# Mutating a helical minibinder against a Brevundimonas VapC toxin

The surface covered by this binder combined hydrophobic helix faces, exposed loop backbone and scattered charges. It belonged to a VapC family toxin from a Brevundimonas type II toxin-antitoxin system.

Target sequence: MVNAYLDASVLYSVLIADTHSERVGAWLVDGPTVTFSLWTLTETSSALSHAQRTGRITAGERRGAEIEMDRLLDPTRPDAVIGPEDFLEARRLLERHTTLRAPDALHLAIAEREGWALATLDRGLAAAAEQQGVTLALP

Starting binder, 76 residues: KKRKIALQYLLKGLLKVKLFAKTSDESEREELYEEYDEFFDMIVAIAASDDDDDDDADEEMRRAFERFLERLKRVR

This is the structural model for those sequences.
Amino acid sequence: MVNAYLDASVLYSVLIADTHSERVGAWLVDGPTVTFSLWTLTETSSALSHAQRTGRITAGERRGAEIEMDRLLDPTRPDAVIGPEDFLEARRLLERHTTLRAPDALHLAIAEREGWALATLDRGLAAAAEQQGVTLALP
Amino acid sequence: KKRKIALQYLLKGLLKVKLFAKTSDESEREELYEEYDEFFDMIVAIAASDDDDDDDADEEMRRAFERFLERLKRVR
């Protein structure tokens, strides 16, 4: 019940210090317990690729972030197991929320199915979540 | 569940190291990450313990986190 599902925007700000990191850090101190999915990790790797391509981070910083994500998997194993119905629901969400992107729709489908609050820094995903009645965790 | 509690502390600790490292030189960064490695191992050990219930583990992890934060501040 007191779980917040993390999308890639939040996990990225944990791995790479950016303008959101202090806000995310303050939230983690007193926030609910958190979880993520393998999709969160996949999308975070995509964000790291983009940051590297655009010069925001070095190859070394990228490599470090990937190692850190891998280390988290061993002891904490994500609870959110993705199934076929998540993909079908993601398509329904995309029909309803026409500005939502497919990666975000899958995050929303997972959080919705589990009844988890959603923690995201993405305003478009947050707006769709509110319209779906999914509680937002990150203030 | 102890794994979820551990995740929260590992994420908090990692973020703290990243913020301290932003204003640190290379030697300080090495010490910060060494402190995180020790913290990481302690959290994993607490989470793996068969004898602790979830409340006891949370308290142990919190104490480990507080000690870790104190050690980070001393690196600077």

All structures and outcomes here were predicted, not measured. Each variant was built from, and compared with, the incumbent, meaning the best design so far. Mutations always refer to the binder.

## Ala6→Asn + Leu7→Ala + Gln8→Phe

In the binder's first helix, Ala6 grazed target Thr76, Leu7 lay against target Val34, Phe36 and Thr76, and Gln8 hydrogen-bonded to the target backbone at Leu28, Gly31 and Pro32. The predicted loss was large. No reliable pose emerged, so contacts could not explain it.

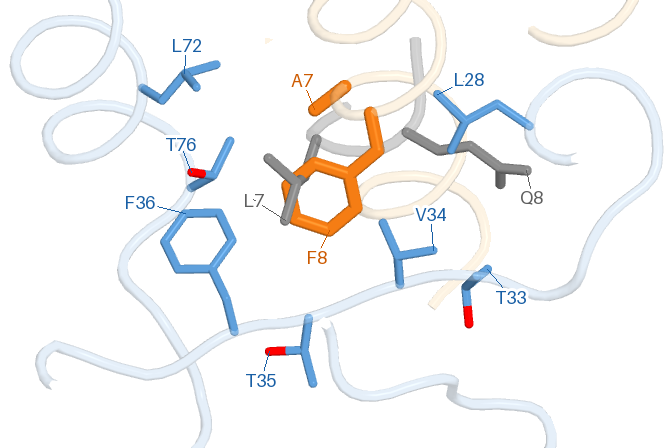
Gln8→Phe and Leu7→Ala overlaid on the earlier pose near target Leu28, Val34 and Phe36, with old side chains gray, new ones orange and target residues blue. In every panel, a dashed line is a polar contact in that particular model; the description keeps to bonds found in a majority of the models.

## Gln8→Phe + Leu11→Asn + Leu14→Phe

Gln8 bonded to target backbone, Leu11 brushed several hydrophobic target residues, and Leu14 touched target Val14 and Glu68. This variant scored below the incumbent. The binder sat differently, with Phe8 on target Ile16 and Ala17, possibly because phenylalanine could not replace glutamine's hydrogen bonds.

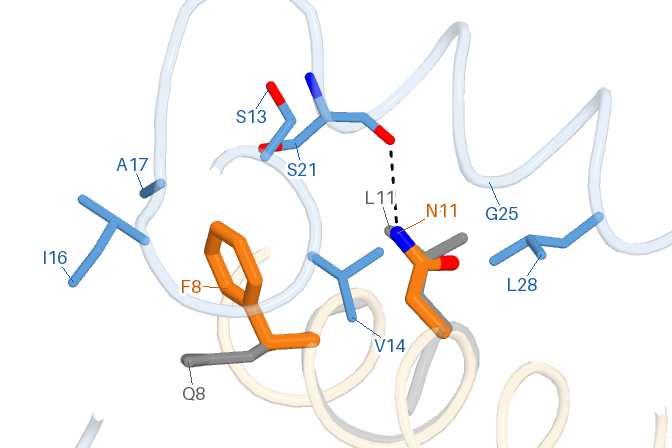
Gln8→Phe and Leu11→Asn near target Ile16, Ala17 and Ser21, with the old binder overlaid on the new pose.

## Lys4→Glu + Gln8→Arg + Glu34→Ala

Lys4 formed a salt bridge with target Asp79, Gln8 held its backbone bonds, and Glu34, in the second helix, had no lasting contact. Predicted affinity increased, and all three mutations were kept.

Glu4 now faced a like charge and Arg8 only skimmed the target. However, binder Arg3 took over the Asp79 bridge and Leu7 reached target Thr35, which may have compensated.

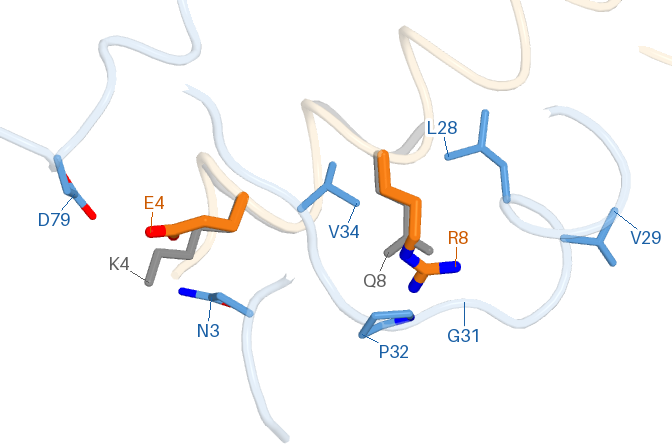
Gln8→Arg and Lys4→Glu beside target Asn3, Leu28 and Asp79.

## Arg8→Tyr + Lys12→Leu + Tyr33→Phe

Arg8 skimmed the target around Gly31, Lys12 rested on target Leu28, and Tyr33 grazed target Glu68. Predicted affinity fell sharply. The pose changed, bringing Tyr8 and Leu12 to target Glu68; perhaps a ring fitted poorly at arginine's former site.

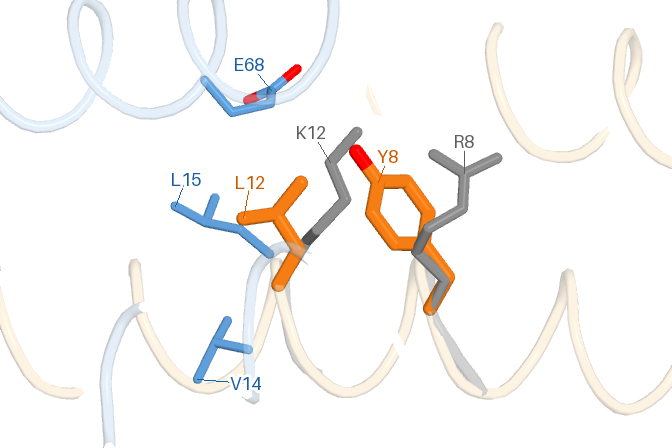
Arg8→Tyr and Lys12→Leu near target Val14, Leu15 and Glu68, with the old binder overlaid on the new pose.

## Ile5→Ser + Leu10→Trp + Leu14→Phe

Ile5 brushed target Thr33, Leu10 met target Leu72, and Leu14 met target Val14 and Glu68. A large predicted loss followed. Both rings made contact, but the binder shifted and lost packing against target Thr76 and Val24, suggesting too much bulk.

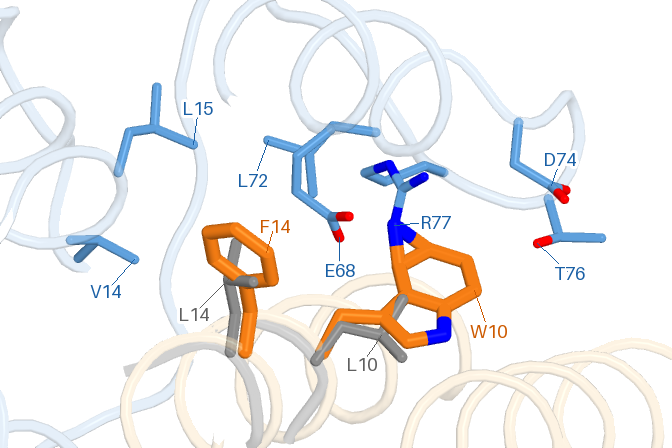
Leu10→Trp and Leu14→Phe beside target Leu15, Glu68 and Leu72.

## Arg3→Met + Glu4→Lys + Lys18→Arg

Arg3 bonded to target Asp79 and the Arg77 backbone, Glu4 sat near that aspartate, and Lys18 paired with target Glu68. The variant scored far below the incumbent. Lys4 regained the Asp79 bridge, but Met3 lost both polar links and Arg18 traded its bridge for a bond to the target Gly64 backbone. Those losses probably outweighed the additions.

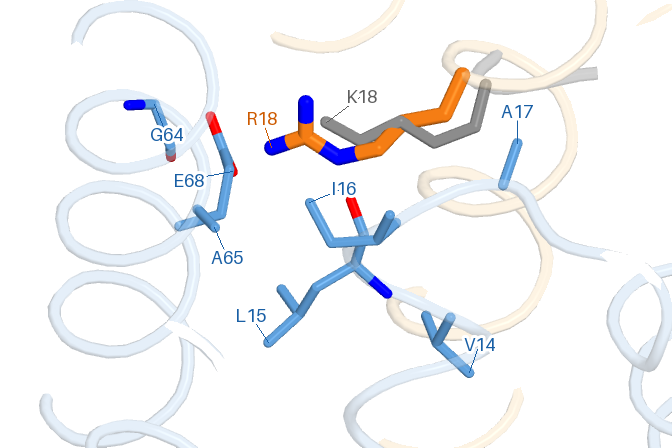
Lys18→Arg among target Leu15, Gly64 and Glu68.

## Arg3→Lys + Leu7→Ala + Ala47→Leu

Arg3 held target Arg77 and Asp79, Leu7 covered target Val34 through Phe36 and Thr76, and Ala47 had no steady partner. A predicted gain made this the incumbent.

Lys3 kept both polar links, and Leu47 reached target Pro75. Binder Glu4 gained a backbone-to-backbone hydrogen bond with target Val34, plausibly because the smaller Ala7 let the helix approach, although no mutation was tested alone.

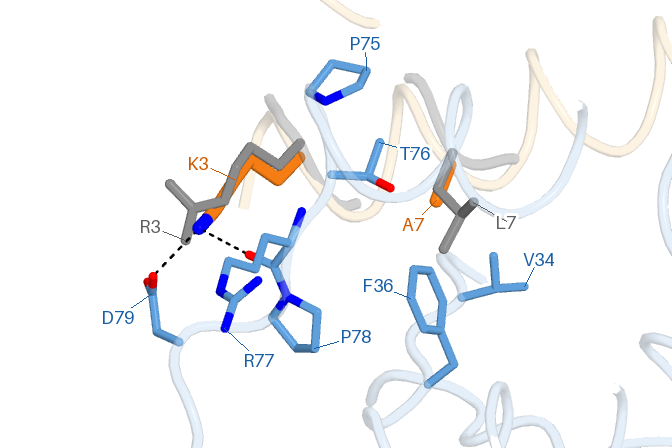
Arg3→Lys and Leu7→Ala near target Val34, Thr76 and Asp79.

## Glu4→Leu + Lys18→Ala + Leu47→Tyr

Glu4 bonded to target Val34, Lys18 to target Leu15 and Glu68, and Leu47 touched target Pro75. Predicted affinity decreased greatly. In a different pose, Leu4 and Tyr47 lacked steady contacts and Ala18 met target Val34. Removing lysine's polar anchor may have freed the helix.

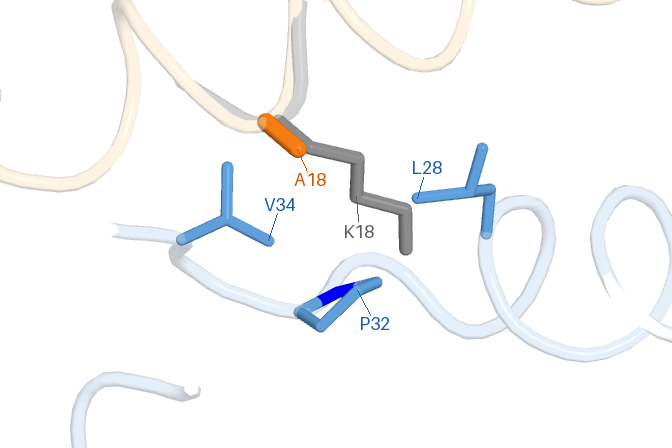
Lys18→Ala near target Leu28, Pro32 and Val34, with the old binder overlaid on the new pose.

## Lys12→Leu + Leu15→Tyr + Ala48→Tyr

Lys12 lay on target Leu28 and Val29, binder Leu15 touched target Val14, Ser21, Val24 and Gly25, and Ala48 had no regular partner. This variant scored above the incumbent and replaced it.

Leu12 covered the same hydrophobic pair, probably a better match than charged lysine. Tyr15 lay along target Ser21, Glu22 and Gly25, Tyr48 reached target Pro75, and Arg8 gained hydrogen bonds to the target backbone at Leu28 and Val29. Any of these could have contributed.

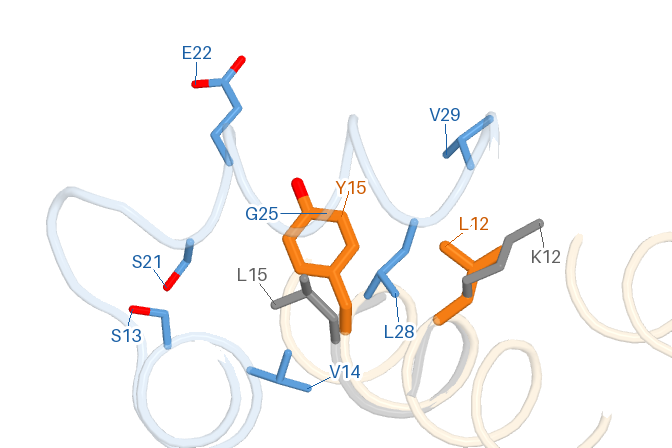
Leu15→Tyr and Lys12→Leu beside target Ser21, Glu22, Leu28 and Val29.

## Glu4→Asn + Ala7→Asp + Leu10→Tyr

Glu4 bonded to target Val34, while Ala7 and Leu10 touched target Thr76 and Leu72, respectively. The result was a predicted loss. Asp7 approached target Asp79, and the bonds to target Val34 and Arg77 disappeared, consistent with charge repulsion unsettling this end.

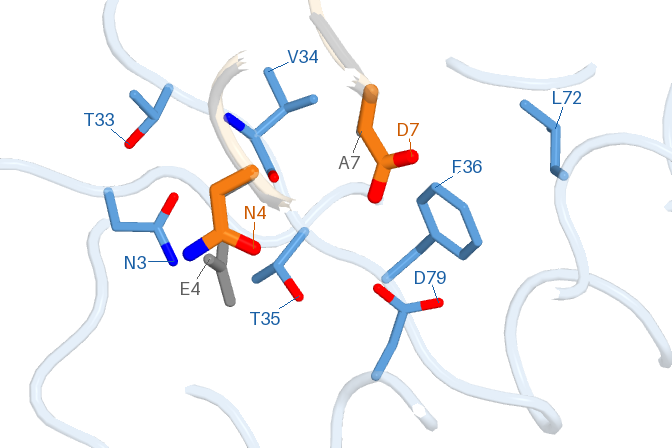
Glu4→Asn and Ala7→Asp near target Thr33, Phe36 and Asp79.

## Leu10→Ile + Leu14→Tyr + Phe20→Ala

Leu10 contacted target Leu72, Leu14 contacted target Val14 and Glu68, and Phe20 had no stable contact. Predicted affinity was essentially unchanged, so the incumbent stayed. Ile10 kept its partner and Tyr14 met target Leu15. Target Glu68 lost binder Lys18 but hydrogen-bonded to binder Tyr36, perhaps an even trade.

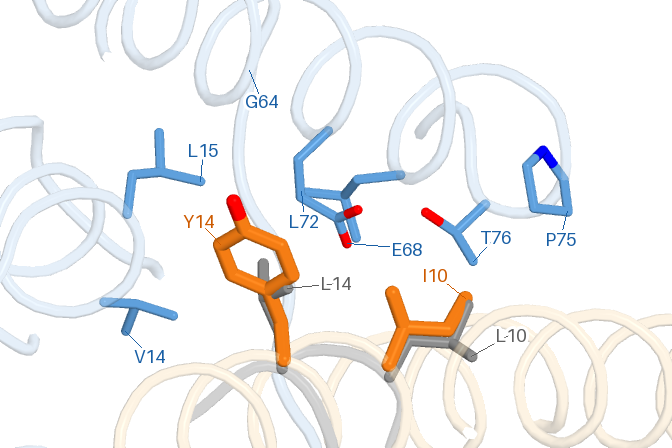
Leu14→Tyr and Leu10→Ile beside target Leu15, Glu68 and Leu72.

## Arg8→Phe + Leu12→Ala + Tyr15→Phe

Arg8 and Leu12 both engaged target Leu28 and Val29, and Tyr15 lay around target Glu22. The variant scored far lower. Phe8 packed without hydrogen bonds, Ala12 hardly reached target Leu28, and Phe15 left Glu22, likely loosening the grip on this target helix.

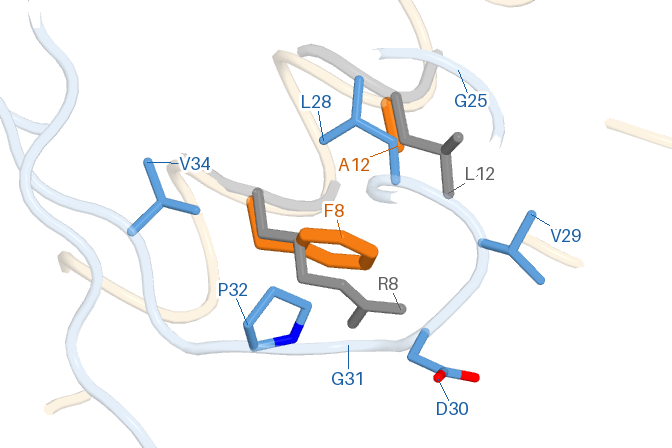
Arg8→Phe and Leu12→Ala near target Leu28, Val29 and Val34.

## Ala6→Glu + Arg8→Trp + Tyr48→Phe

Ala6 grazed target Thr76, Arg8 bonded to target backbone, and Tyr48 rested on target Pro75. Predicted affinity dropped steeply. The binder could not be placed reliably, leaving the cause open, though every variant with a ring at position 8 had lost ground.

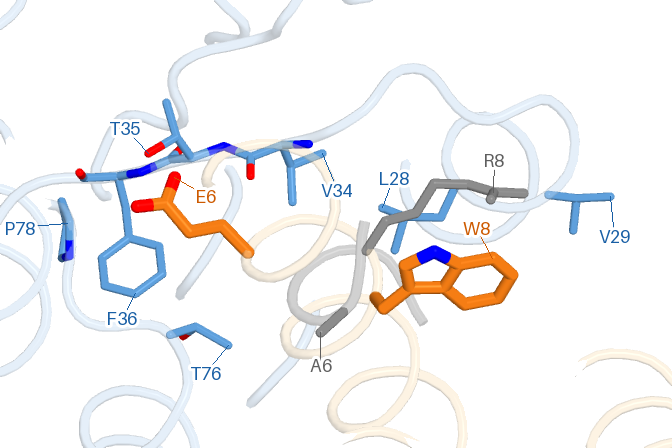
Arg8→Trp and Ala6→Glu overlaid on the earlier pose near target Leu28, Val29 and Thr76.

## Glu4→Gln + Leu14→Ile + Asp37→Leu

Glu4 bonded to target Val34, Leu14 touched target Val14 and Glu68, and Asp37 paired with target Arg71. This variant scored about level and was not kept. Gln4 and Ile14 preserved the old contacts, while Leu37 packed against Arg71, suggesting that salt bridge was replaceable.

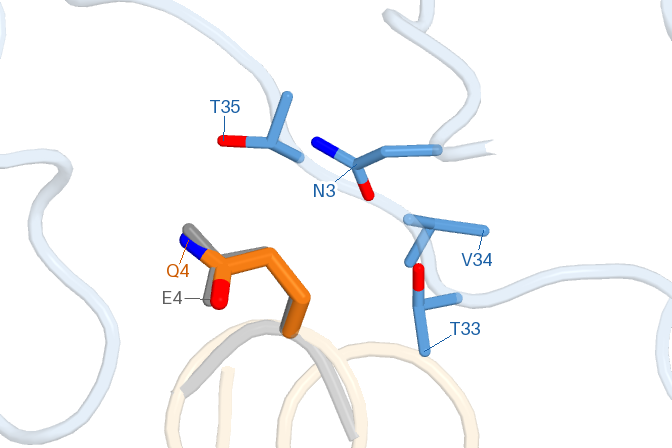
Glu4→Gln beside target Asn3, Thr33 and Val34.

## Leu14→Lys + Tyr15→Glu + Phe40→Glu

Leu14 met target Val14 and Glu68, Tyr15 lay around target Glu22, and Phe40 covered target Arg71 and Pro75. There was a large predicted loss. Lys14 and Glu40 formed salt bridges with target Glu68 and Arg71, but position 40 left Pro75 and binder Lys18 lost its backbone bond. The bridges probably could not repay the cost of stripping water from the new charges.

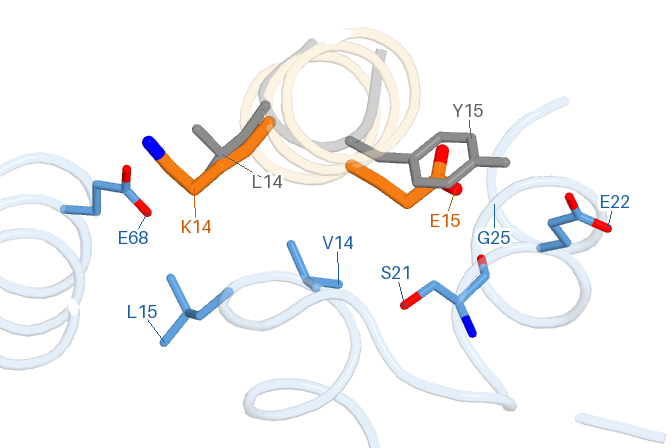
Tyr15→Glu and Leu14→Lys near target Val14, Glu22 and Glu68.

## Ile5→Val + Leu12→Glu + Tyr36→Phe

Ile5 brushed target Thr33, Leu12 covered target Leu28 and Val29, and Tyr36 grazed target Arg71. Predicted affinity decreased. Glu12 stayed on the hydrophobic pair, likely a poor setting for a carboxylate, and Arg8 lost its bond to target Val29.

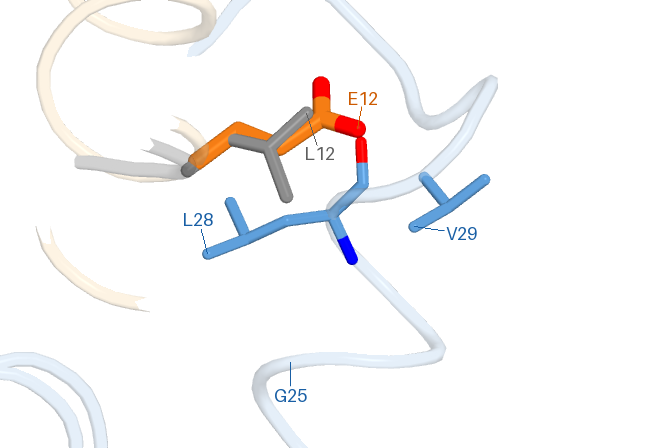
Leu12→Glu beside target Gly25, Leu28 and Val29.

## The final design and what the predictions favored

The best design came from Lys12→Leu + Leu15→Tyr + Ala48→Tyr and also carried Lys3, Glu4, Ala7, Arg8, Ala34 and Leu47. It scored far above the start, with a confidently predicted interface.

Final sequence: KKKEIAARYLLLGLYKVKLFAKTSDESEREELYAEYDEFFDMIVAILYSDDDDDDDADEEMRRAFERFLERLKRVR

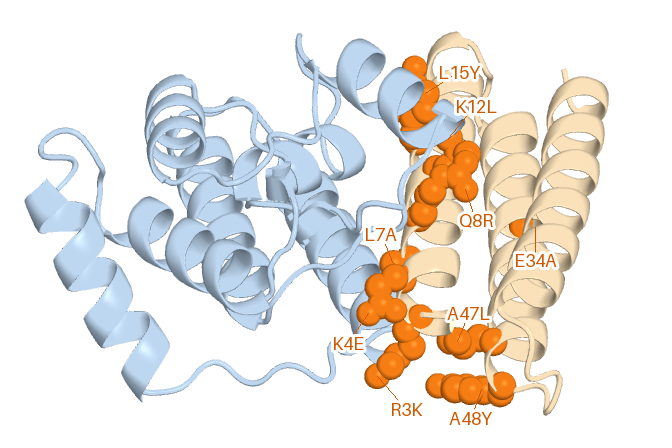
The final complex, with the target pale blue, the binder pale orange and side chains that differ from the start as orange spheres.

Because mutations came in groups, these preferences are inferences. Along the first helix, the predictions favored polar anchors: lysine or arginine at 3 for target Asp79, arginine at 8 for exposed backbone, and lysine at 18 for target Leu15 and Glu68. Between them, they favored glutamate or glutamine at 4, alanine at 7, aliphatic residues at 10, 11, 12 and 14 (where tyrosine was also tolerated), and tyrosine at 15. On the second helix, hydrophobic or aromatic residues at 40, 44, 47 and 48 surrounded target Pro75.

The predictions argued against rings at 8 or 10, acids at 7 or 12, and exchanging the packing at 14, 15 and 40 for charges, even when new salt bridges formed.